A methionine on a strand near the C-terminus marked this site on a DUF493 domain-containing protein from Gammaproteobacteria. Nothing was measured at the bench: every structure and every outcome here came from computation.

The target sequence: MSNDTLLEFPCEFPIKMMGKDTDEFHATARALVEKHTGPLDDTRIQTAQSRNGRFVSITVTVEAVSQQQLDAIYTDVSAHEAVLMAL

The starting nanobody, numbered sequentially rather than by an antibody scheme: QVQLVESGGGSVQAGGSLRLSCAASGSLSSFLTKAWFRQAPGKGREGVAVIGLRTYYADAVKGRFTISQDNAKNTLYLQMNSLKPEDTAMYYCAAVKAYISYYYWQEPENYDYWGQGTQVTVSS

Modelled complex:
């Protein structure tokens, strides 16, 4: 299970990823999620400063269709060198 | 608010075993990543074992140490077998409310909650 046991699918689910503010991280964060959801429009992606400004937070909001889909996304995200943390 | 308290340290001869415990004052399951670190005198804190989406170990302890948790008892454990003098260190419990990527789990700055440590001394 991911970090939420009350989910009913389909649902809007924010996946927050943190990493260095580089073009590569921005592209990677989107790609890791799109591998499991298909193409996402730009309105689903938000960027913010994180951890005293040394990192960027990228939140990708998906229409999650199952717990299996969310678990697969978090597995890929947490295994990638560009990603520091995910929430 | 949440406190982590380690126990179970002590002195043991090489080849022996110890089990460390880390009791959480709040819910241990609210932390998505929990880890053990250790620090020998004059050295930096080094990651030993982590439990999150997956479980990882430092190369120096693979096959000898086992991290586990008991959510009913709100406690994180480190079973240490086949102890060596180089395992002598202060051992710390650490936690954070996010999944840390496995590339960065050994970096102490990525953890927000820390215990005060428990000393492990392994004599030859």
């Amino acid at each position: 299970m991911s970090n939420d046991t009350l989910l009913e699918f389909p649902c809007e689910f924010p996946i927050k990823m943190m990493g260095k503010d580089t073009d590569e991280f921005h592209a990677t964060a989107r790609a890791l999620v799109e591998k499991h959801t298909g193409p996402l429009d730009d309105t689903r992606i938000q960027t913010a400063q994180s951890r005293n400004g040394r990192f960027v937070s990228i939140t990708v909001t998906v229409e999650a269709v199952s717990q299996q889909q969310l678990d697969a996304i978090y597995t890929d995200v947490s295994a990638h060198e560009a990603v520091l943390m995910a929430l | 608010q949440v406190q982590l308290v380690e126990s179970g340290g002590g002195s043991v001869q090489a080849g022996g075993s110890l089990r460390l415990s880390c009791a959480a004052s709040g819910s241990l399951s609210s932390f998505l990543t929990k880890a053990w670190f250790r620090q020998a005198p004059g050295k930096g804190r080094e990651g030993v074992a982590v439990i999150g989406l997956r479980t990882y170990y430092a190369d120096a302890v693979k096959g000898r140490f086992t991290i586990s948790q008991d959510n009913a008892k709100n406690t994180l454990y480190l079973q240490m077998n086949s102890l060596k003098p180089e395992d002598t260190a202060m051992y710390y419990c650490a936690a954070v409310k996010a999944y840390i990527s496995y590339y960065y789990w050994q970096e102490p700055e990525n953890y927000d909650y820390w215990g005060q440590g428990t000393q492990v001394t392994v004599s030859s």

That methionine, M85, lay against A98, I100 and N110 of the binder's CDR3. Binder Y99, S101 and Y102 made main-chain hydrogen bonds with target A86, L84 and S78, respectively, while CDR2's L53 leaned on target Y74. Each mutant carried swaps in the binder and was compared with the template, the best design up to that point.

The Y103→L mutant was predicted to bind far more weakly than the template. The tyrosine had covered target A79, H80 and E81, where a helix runs into a loop, and with leucine no reliable pose emerged. Probably a shorter, branched side chain could not replace the broad phenol ring.

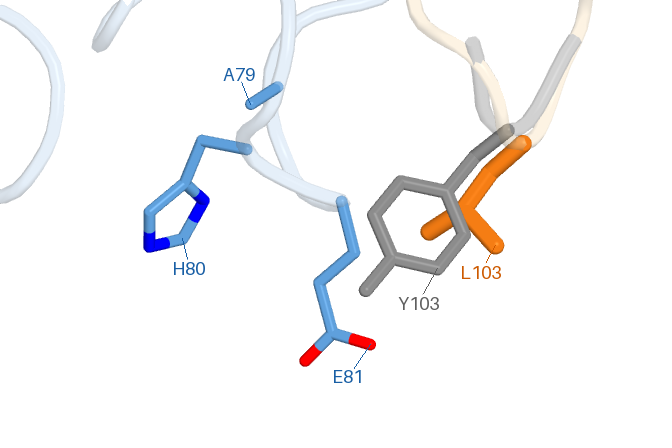
Y103→L, with the old side chain gray, the new one orange and target A79, H80 and E81 blue. The close-ups each come from a single predicted structure, whose polar contacts are dashed; some don't hold up in repeat predictions, and the text doesn't count them.

L53→V + A98→L + S101→H was classed as sharply reducing predicted affinity. The binder could no longer be placed with confidence. Its S101 hydroxyl had bonded to the target backbone at S78, H80 and V83, a niche that histidine might overfill, although the other swaps also altered residues touching target Y74 and M85.

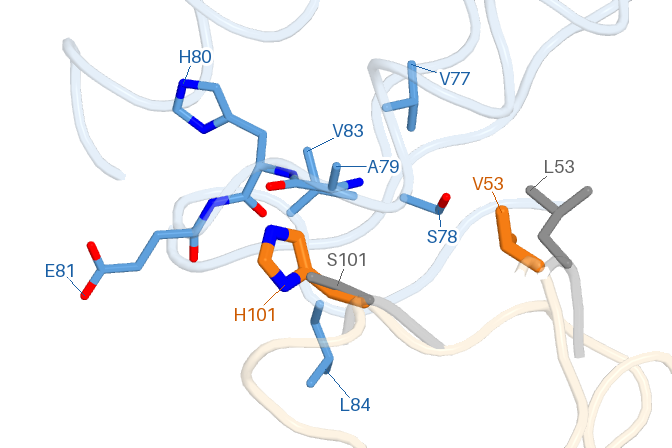
S101→H and L53→V laid onto the earlier design's pose, near target S78, H80, V83 and L84.

The modelling suggested that K97→R + A98→G + Y103→R greatly hindered recognition of the target. No dependable complex remained to inspect. The swaps had removed both the methyl against target M85 and the ring over A79 to E81, and either loss could have mattered.

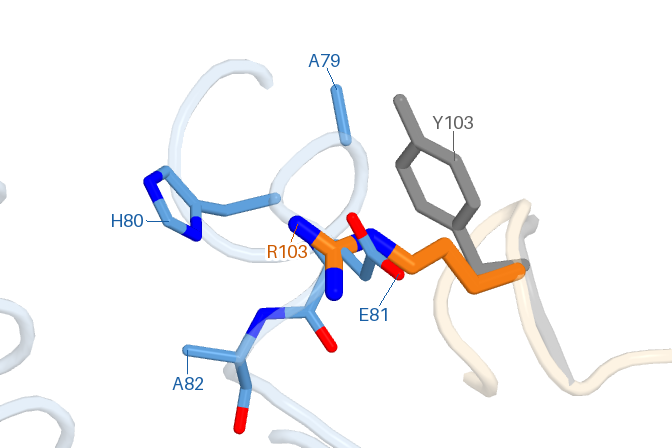
Y103→R laid onto the earlier design's pose, beside target A79, H80, E81 and A82.

Y99→I + Y102→K far outperformed the template in the prediction and replaced it. Binder I99 still rested on target Y74 and bonded to A86, and binder K102 kept the main-chain bond to target S78. Elsewhere, binder S101 lost its bond to target H80. These contacts did not explain the gain.

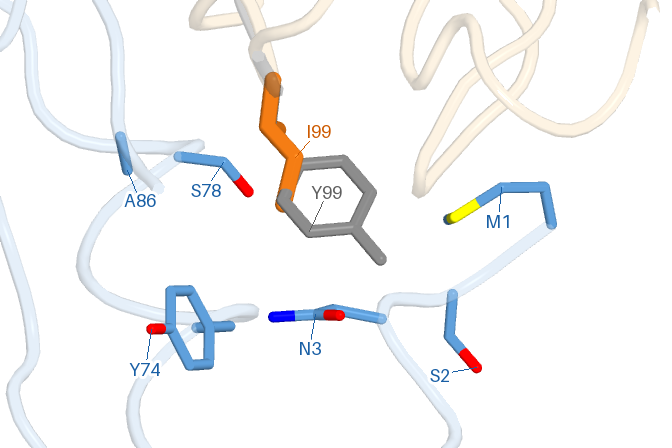
Y99→I among target Y74, S78 and A86.

With L32→F + L53→I, predicted binding came out weaker than the template's. Both leucines had only grazed the target, whereas the phenylalanine settled against its L87 and the isoleucine against its Y74 and T75. The added packing offered no explanation for the decline.

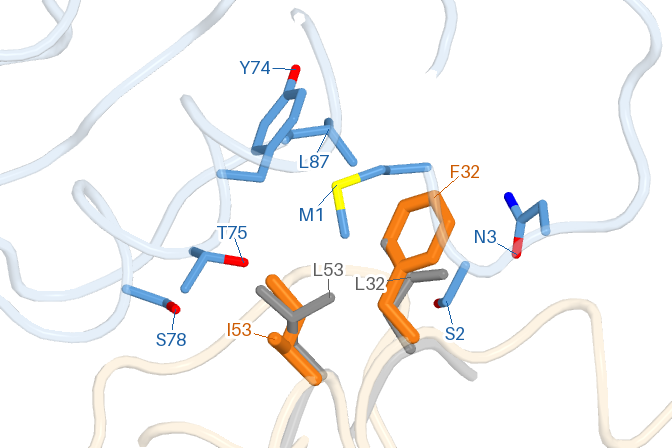
L53→I and L32→F with target Y74, T75, S78 and L87.

Much weaker binding was computed for I99→Y + N110→F. The old side chains had met target Y74 and M85, and the mutant found no convincing pose. Restoring tyrosine may have undone the earlier gain, but its effect could not be separated from the phenylalanine's.

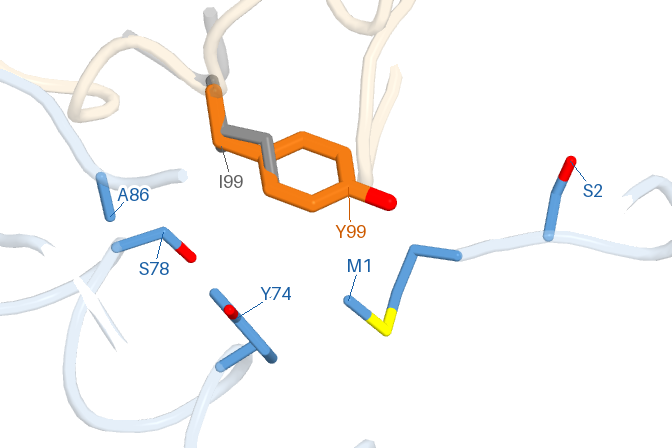
I99→Y near target Y74, S78 and A86.

Against the template, F31→M + L53→F + Y104→M was expected to bind far less tightly. Its placement was uncertain. Of the replaced residues, Y104 had been the most engaged, lying on target V83 and L84 and bonding to the E81 backbone, so losing it was the likeliest cause.

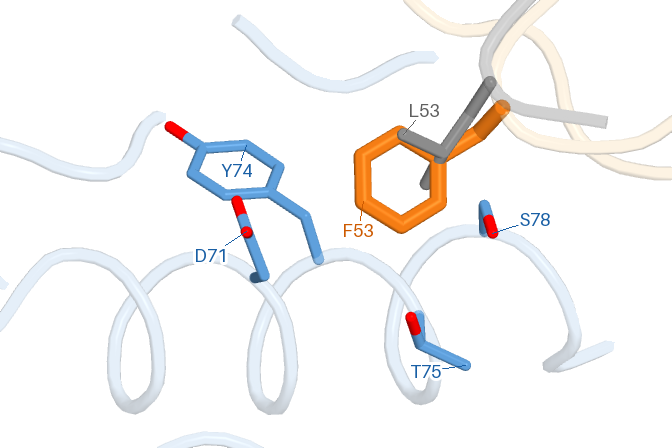
L53→F facing target D71, Y74, T75 and S78.

The prediction classed F31→I + L53→K + D112→N as strongly affinity-reducing. Binder position 31 still made no lasting contact, and the new lysine reached target Y74 and T75. Neutralizing binder D112, however, removed its salt bridge to target R51, a plausible contributor that was never tested alone.

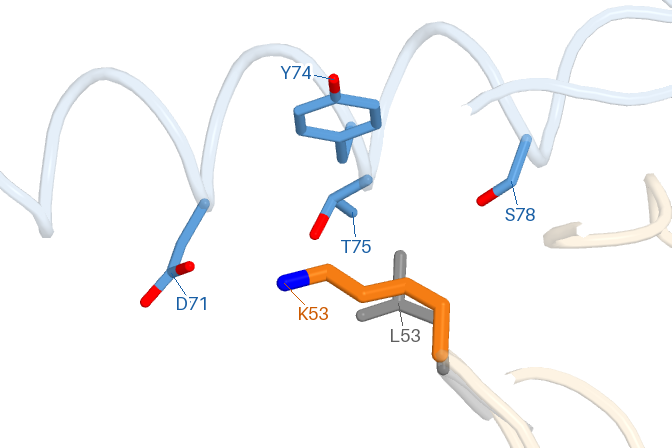
L53→K beside target D71, Y74, T75 and S78.

In the model, L32→Y + L53→G + K102→A severely impaired recognition. The leucines had made only glancing contacts, and the lysine's bond to target S78 used main-chain atoms that alanine also has. Without a trustworthy pose, the cause stayed unclear.

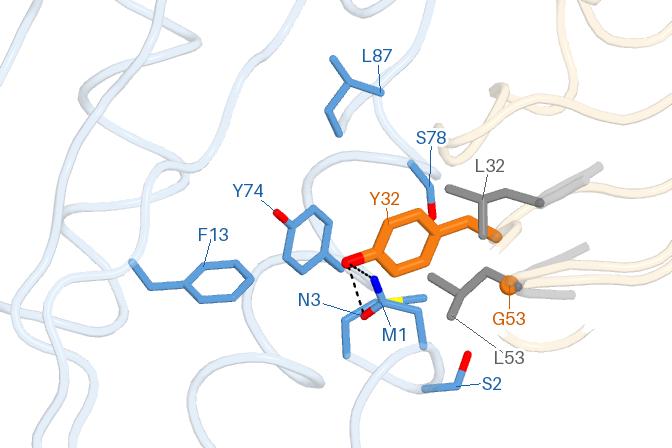
L32→Y and L53→G with target F13, Y74, S78 and L87.

N110→S fell far short of the template in predicted binding. Asparagine had packed against target M85, while serine merely brushed L84 and M85. As the only swap, it suggested that this position needed enough length to reach the strand.

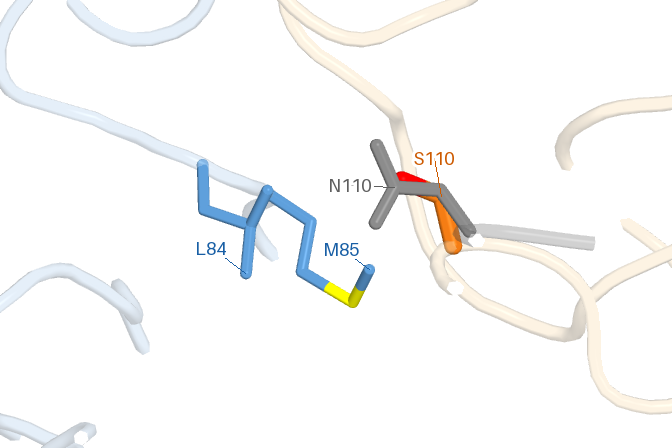
N110→S next to target L84 and M85.

With K102→Y + Y103→L, modelled binding came out much weaker than the template's. Once again, leucine in place of the ring over target A79 to E81 coincided with an unresolved pose, though the reversion at binder position 102 may have contributed.

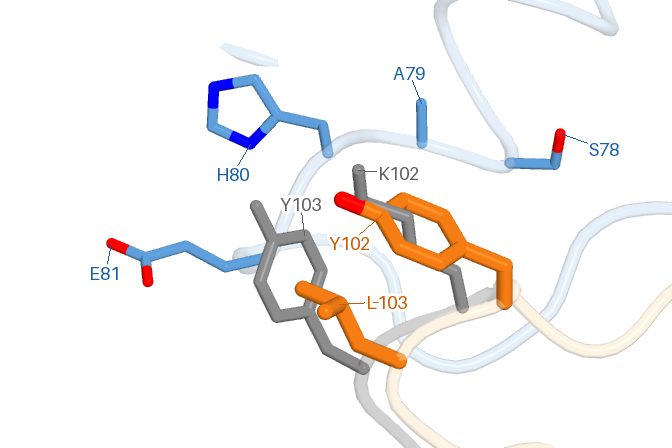
Y103→L and K102→Y along target S78, A79, H80 and E81.

For A98→G + I99→Y, the calculation gave far weaker binding. No credible arrangement emerged. Glycine removed a side chain that had touched target M85 and L87 and may have loosened the loop, while tyrosine again displaced the isoleucine that had met target Y74.

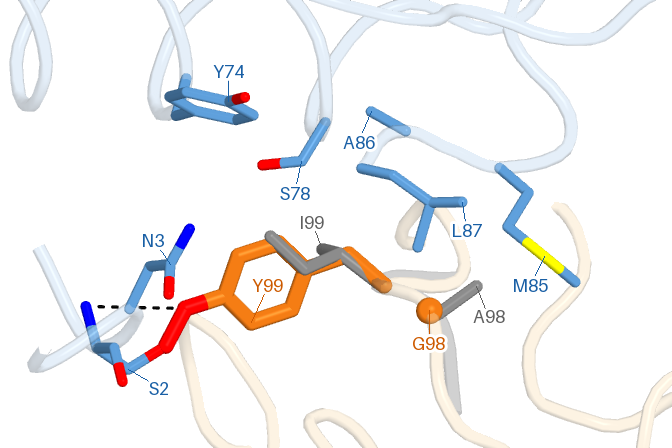
I99→Y and A98→G near target Y74, M85, A86 and L87.

K97→N + A98→G + Y103→R was predicted to hold the target much more weakly than the template did. The glycine only skimmed the strand, and the arginine, though touching target E81, sat near the like charge of target K20. Binder K102 and Y104 lost their hydrogen bonds, and N110 its packing. Binder R54 gained bonds to target T75 and S78, and binder V96 met target M85, apparently without compensating.

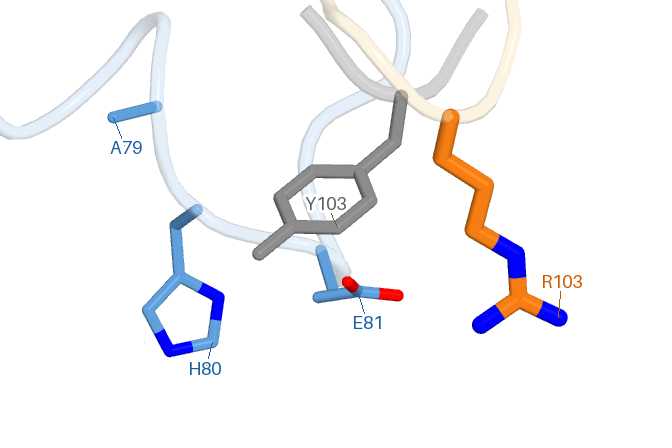
Y103→R against target A79, H80 and E81.

A98→F + Y104→H + N110→L was classed as enhancing predicted affinity and became the template. Phenylalanine kept alanine's contacts with target M85 and L87 and extended to M18. Histidine preserved the bond to the target's E81 backbone and the packing on L84, though not on V83, and leucine stayed on M85. Fuller burial of this hydrophobic patch seemed a reasonable explanation, but no single swap could be credited.

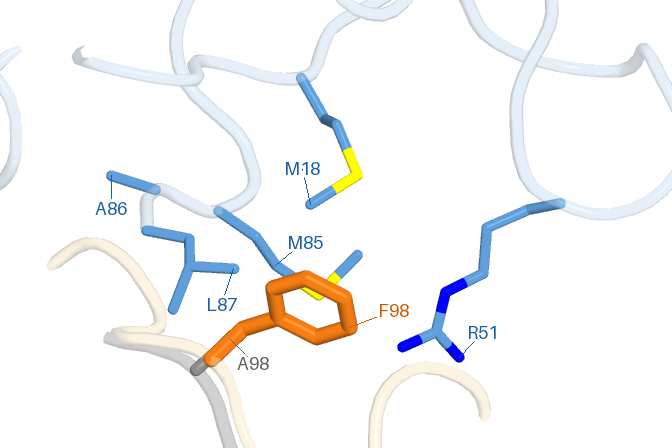
A98→F among target M18, R51, M85, A86 and L87.

The model indicated that I100→L + S101→Y badly hampered recognition. The complex was poorly defined. Binder I100 had rested on target M85, and binder S101 had nestled by target S78 while bonding to V83 and L84. Tyrosine was probably too bulky there, though the leucine could have shared the blame.

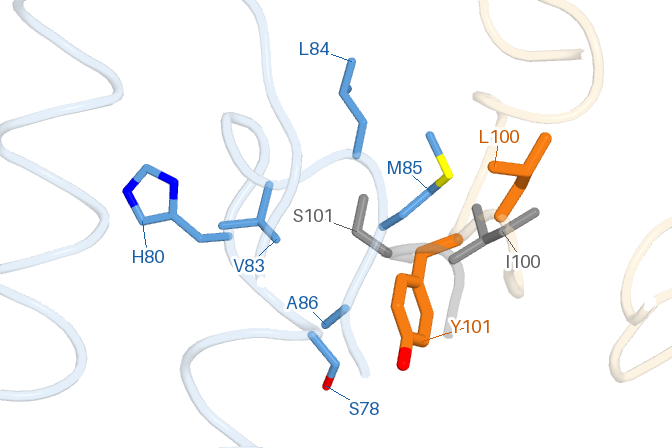
S101→Y and I100→L with target S78, V83, L84 and M85.

Y56→D + F98→A + S101→N underperformed the template by a wide computed margin. Binder position 56 had no stable contact either way, and the asparagine still bonded to the target backbone at H80, V83 and L84. Alanine kept target M85 but gave up M18 and L87, and binder L53, I99 and Y103 each lost some packing. Reduced nonpolar contact thus seemed likelier than missing hydrogen bonds as the cause.

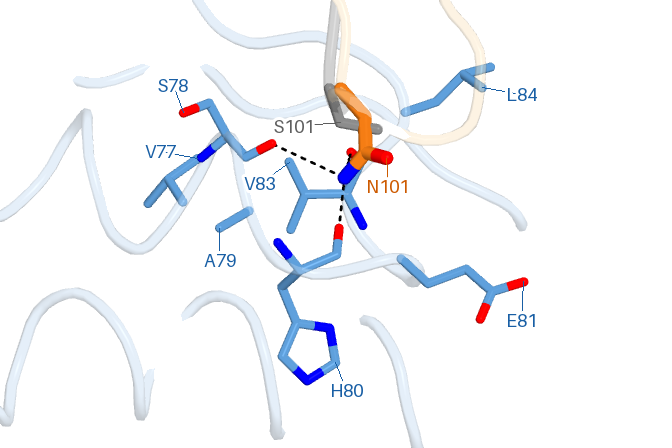
S101→N amid target S78, H80, V83 and L84.

With V96→L, predicted binding came out stronger than the template's, and the swap was kept. Valine had scarcely reached target R51, whereas the longer leucine packed against M85, presumably burying it further. Binder F98 also spread onto target K16 and A86, while binder I100 left M85, so the neighbours rearranged as well.

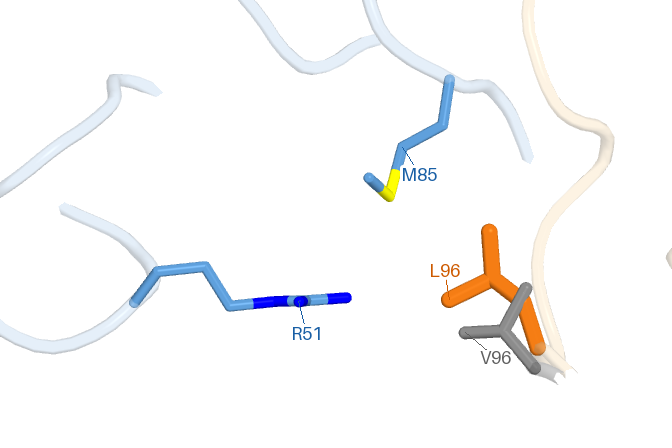
V96→L beside target R51 and M85.

That mutant was the best overall, carrying V96→L + A98→F + Y99→I + Y102→K + Y104→H + N110→L. It was predicted to bind far better than the starting nanobody, with a confidently modelled interface.

Its sequence: QVQLVESGGGSVQAGGSLRLSCAASGSLSSFLTKAWFRQAPGKGREGVAVIGLRTYYADAVKGRFTISQDNAKNTLYLQMNSLKPEDTAMYYCAALKFIISKYHWQEPELYDYWGQGTQVTVSS

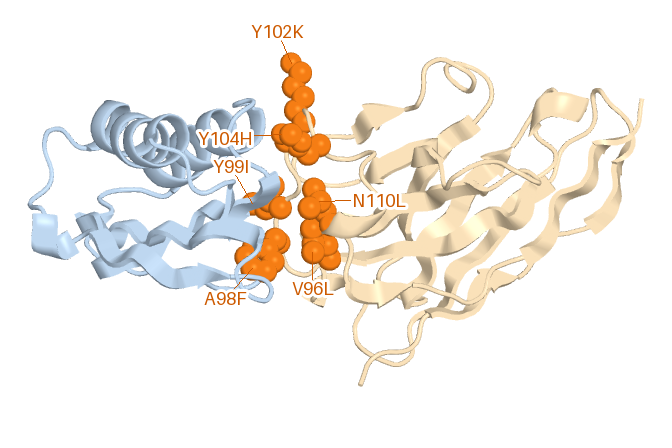
The whole final complex, with the target pale blue, the binder pale orange and side chains that differ from the start as orange spheres.

The predictions favored a CDR3 that surrounded target M85 with sizeable hydrophobic side chains: leucine at binder positions 96 and 110, and phenylalanine at 98, reaching target M18 and L87. They preferred binder I99 with K102, as a pair, to the original tyrosines, with the main-chain bonds to target A86 and S78 intact. Around the end of the target's helix and the following loop, the favored binders kept a small hydrogen-bonding serine at 101, tyrosine at 103 and a ring able to donate a hydrogen bond at 104. They also retained the acidic D112 opposite target R51.

The clearest things to avoid in the binder were leucine at 103 and serine at 110, each predicted to be very costly alone. Glycine at 98, rings at 101, arginine at 103 and a neutral 112 were disfavored too, though only in combination with other swaps, and no mutant that altered L53 improved on its template.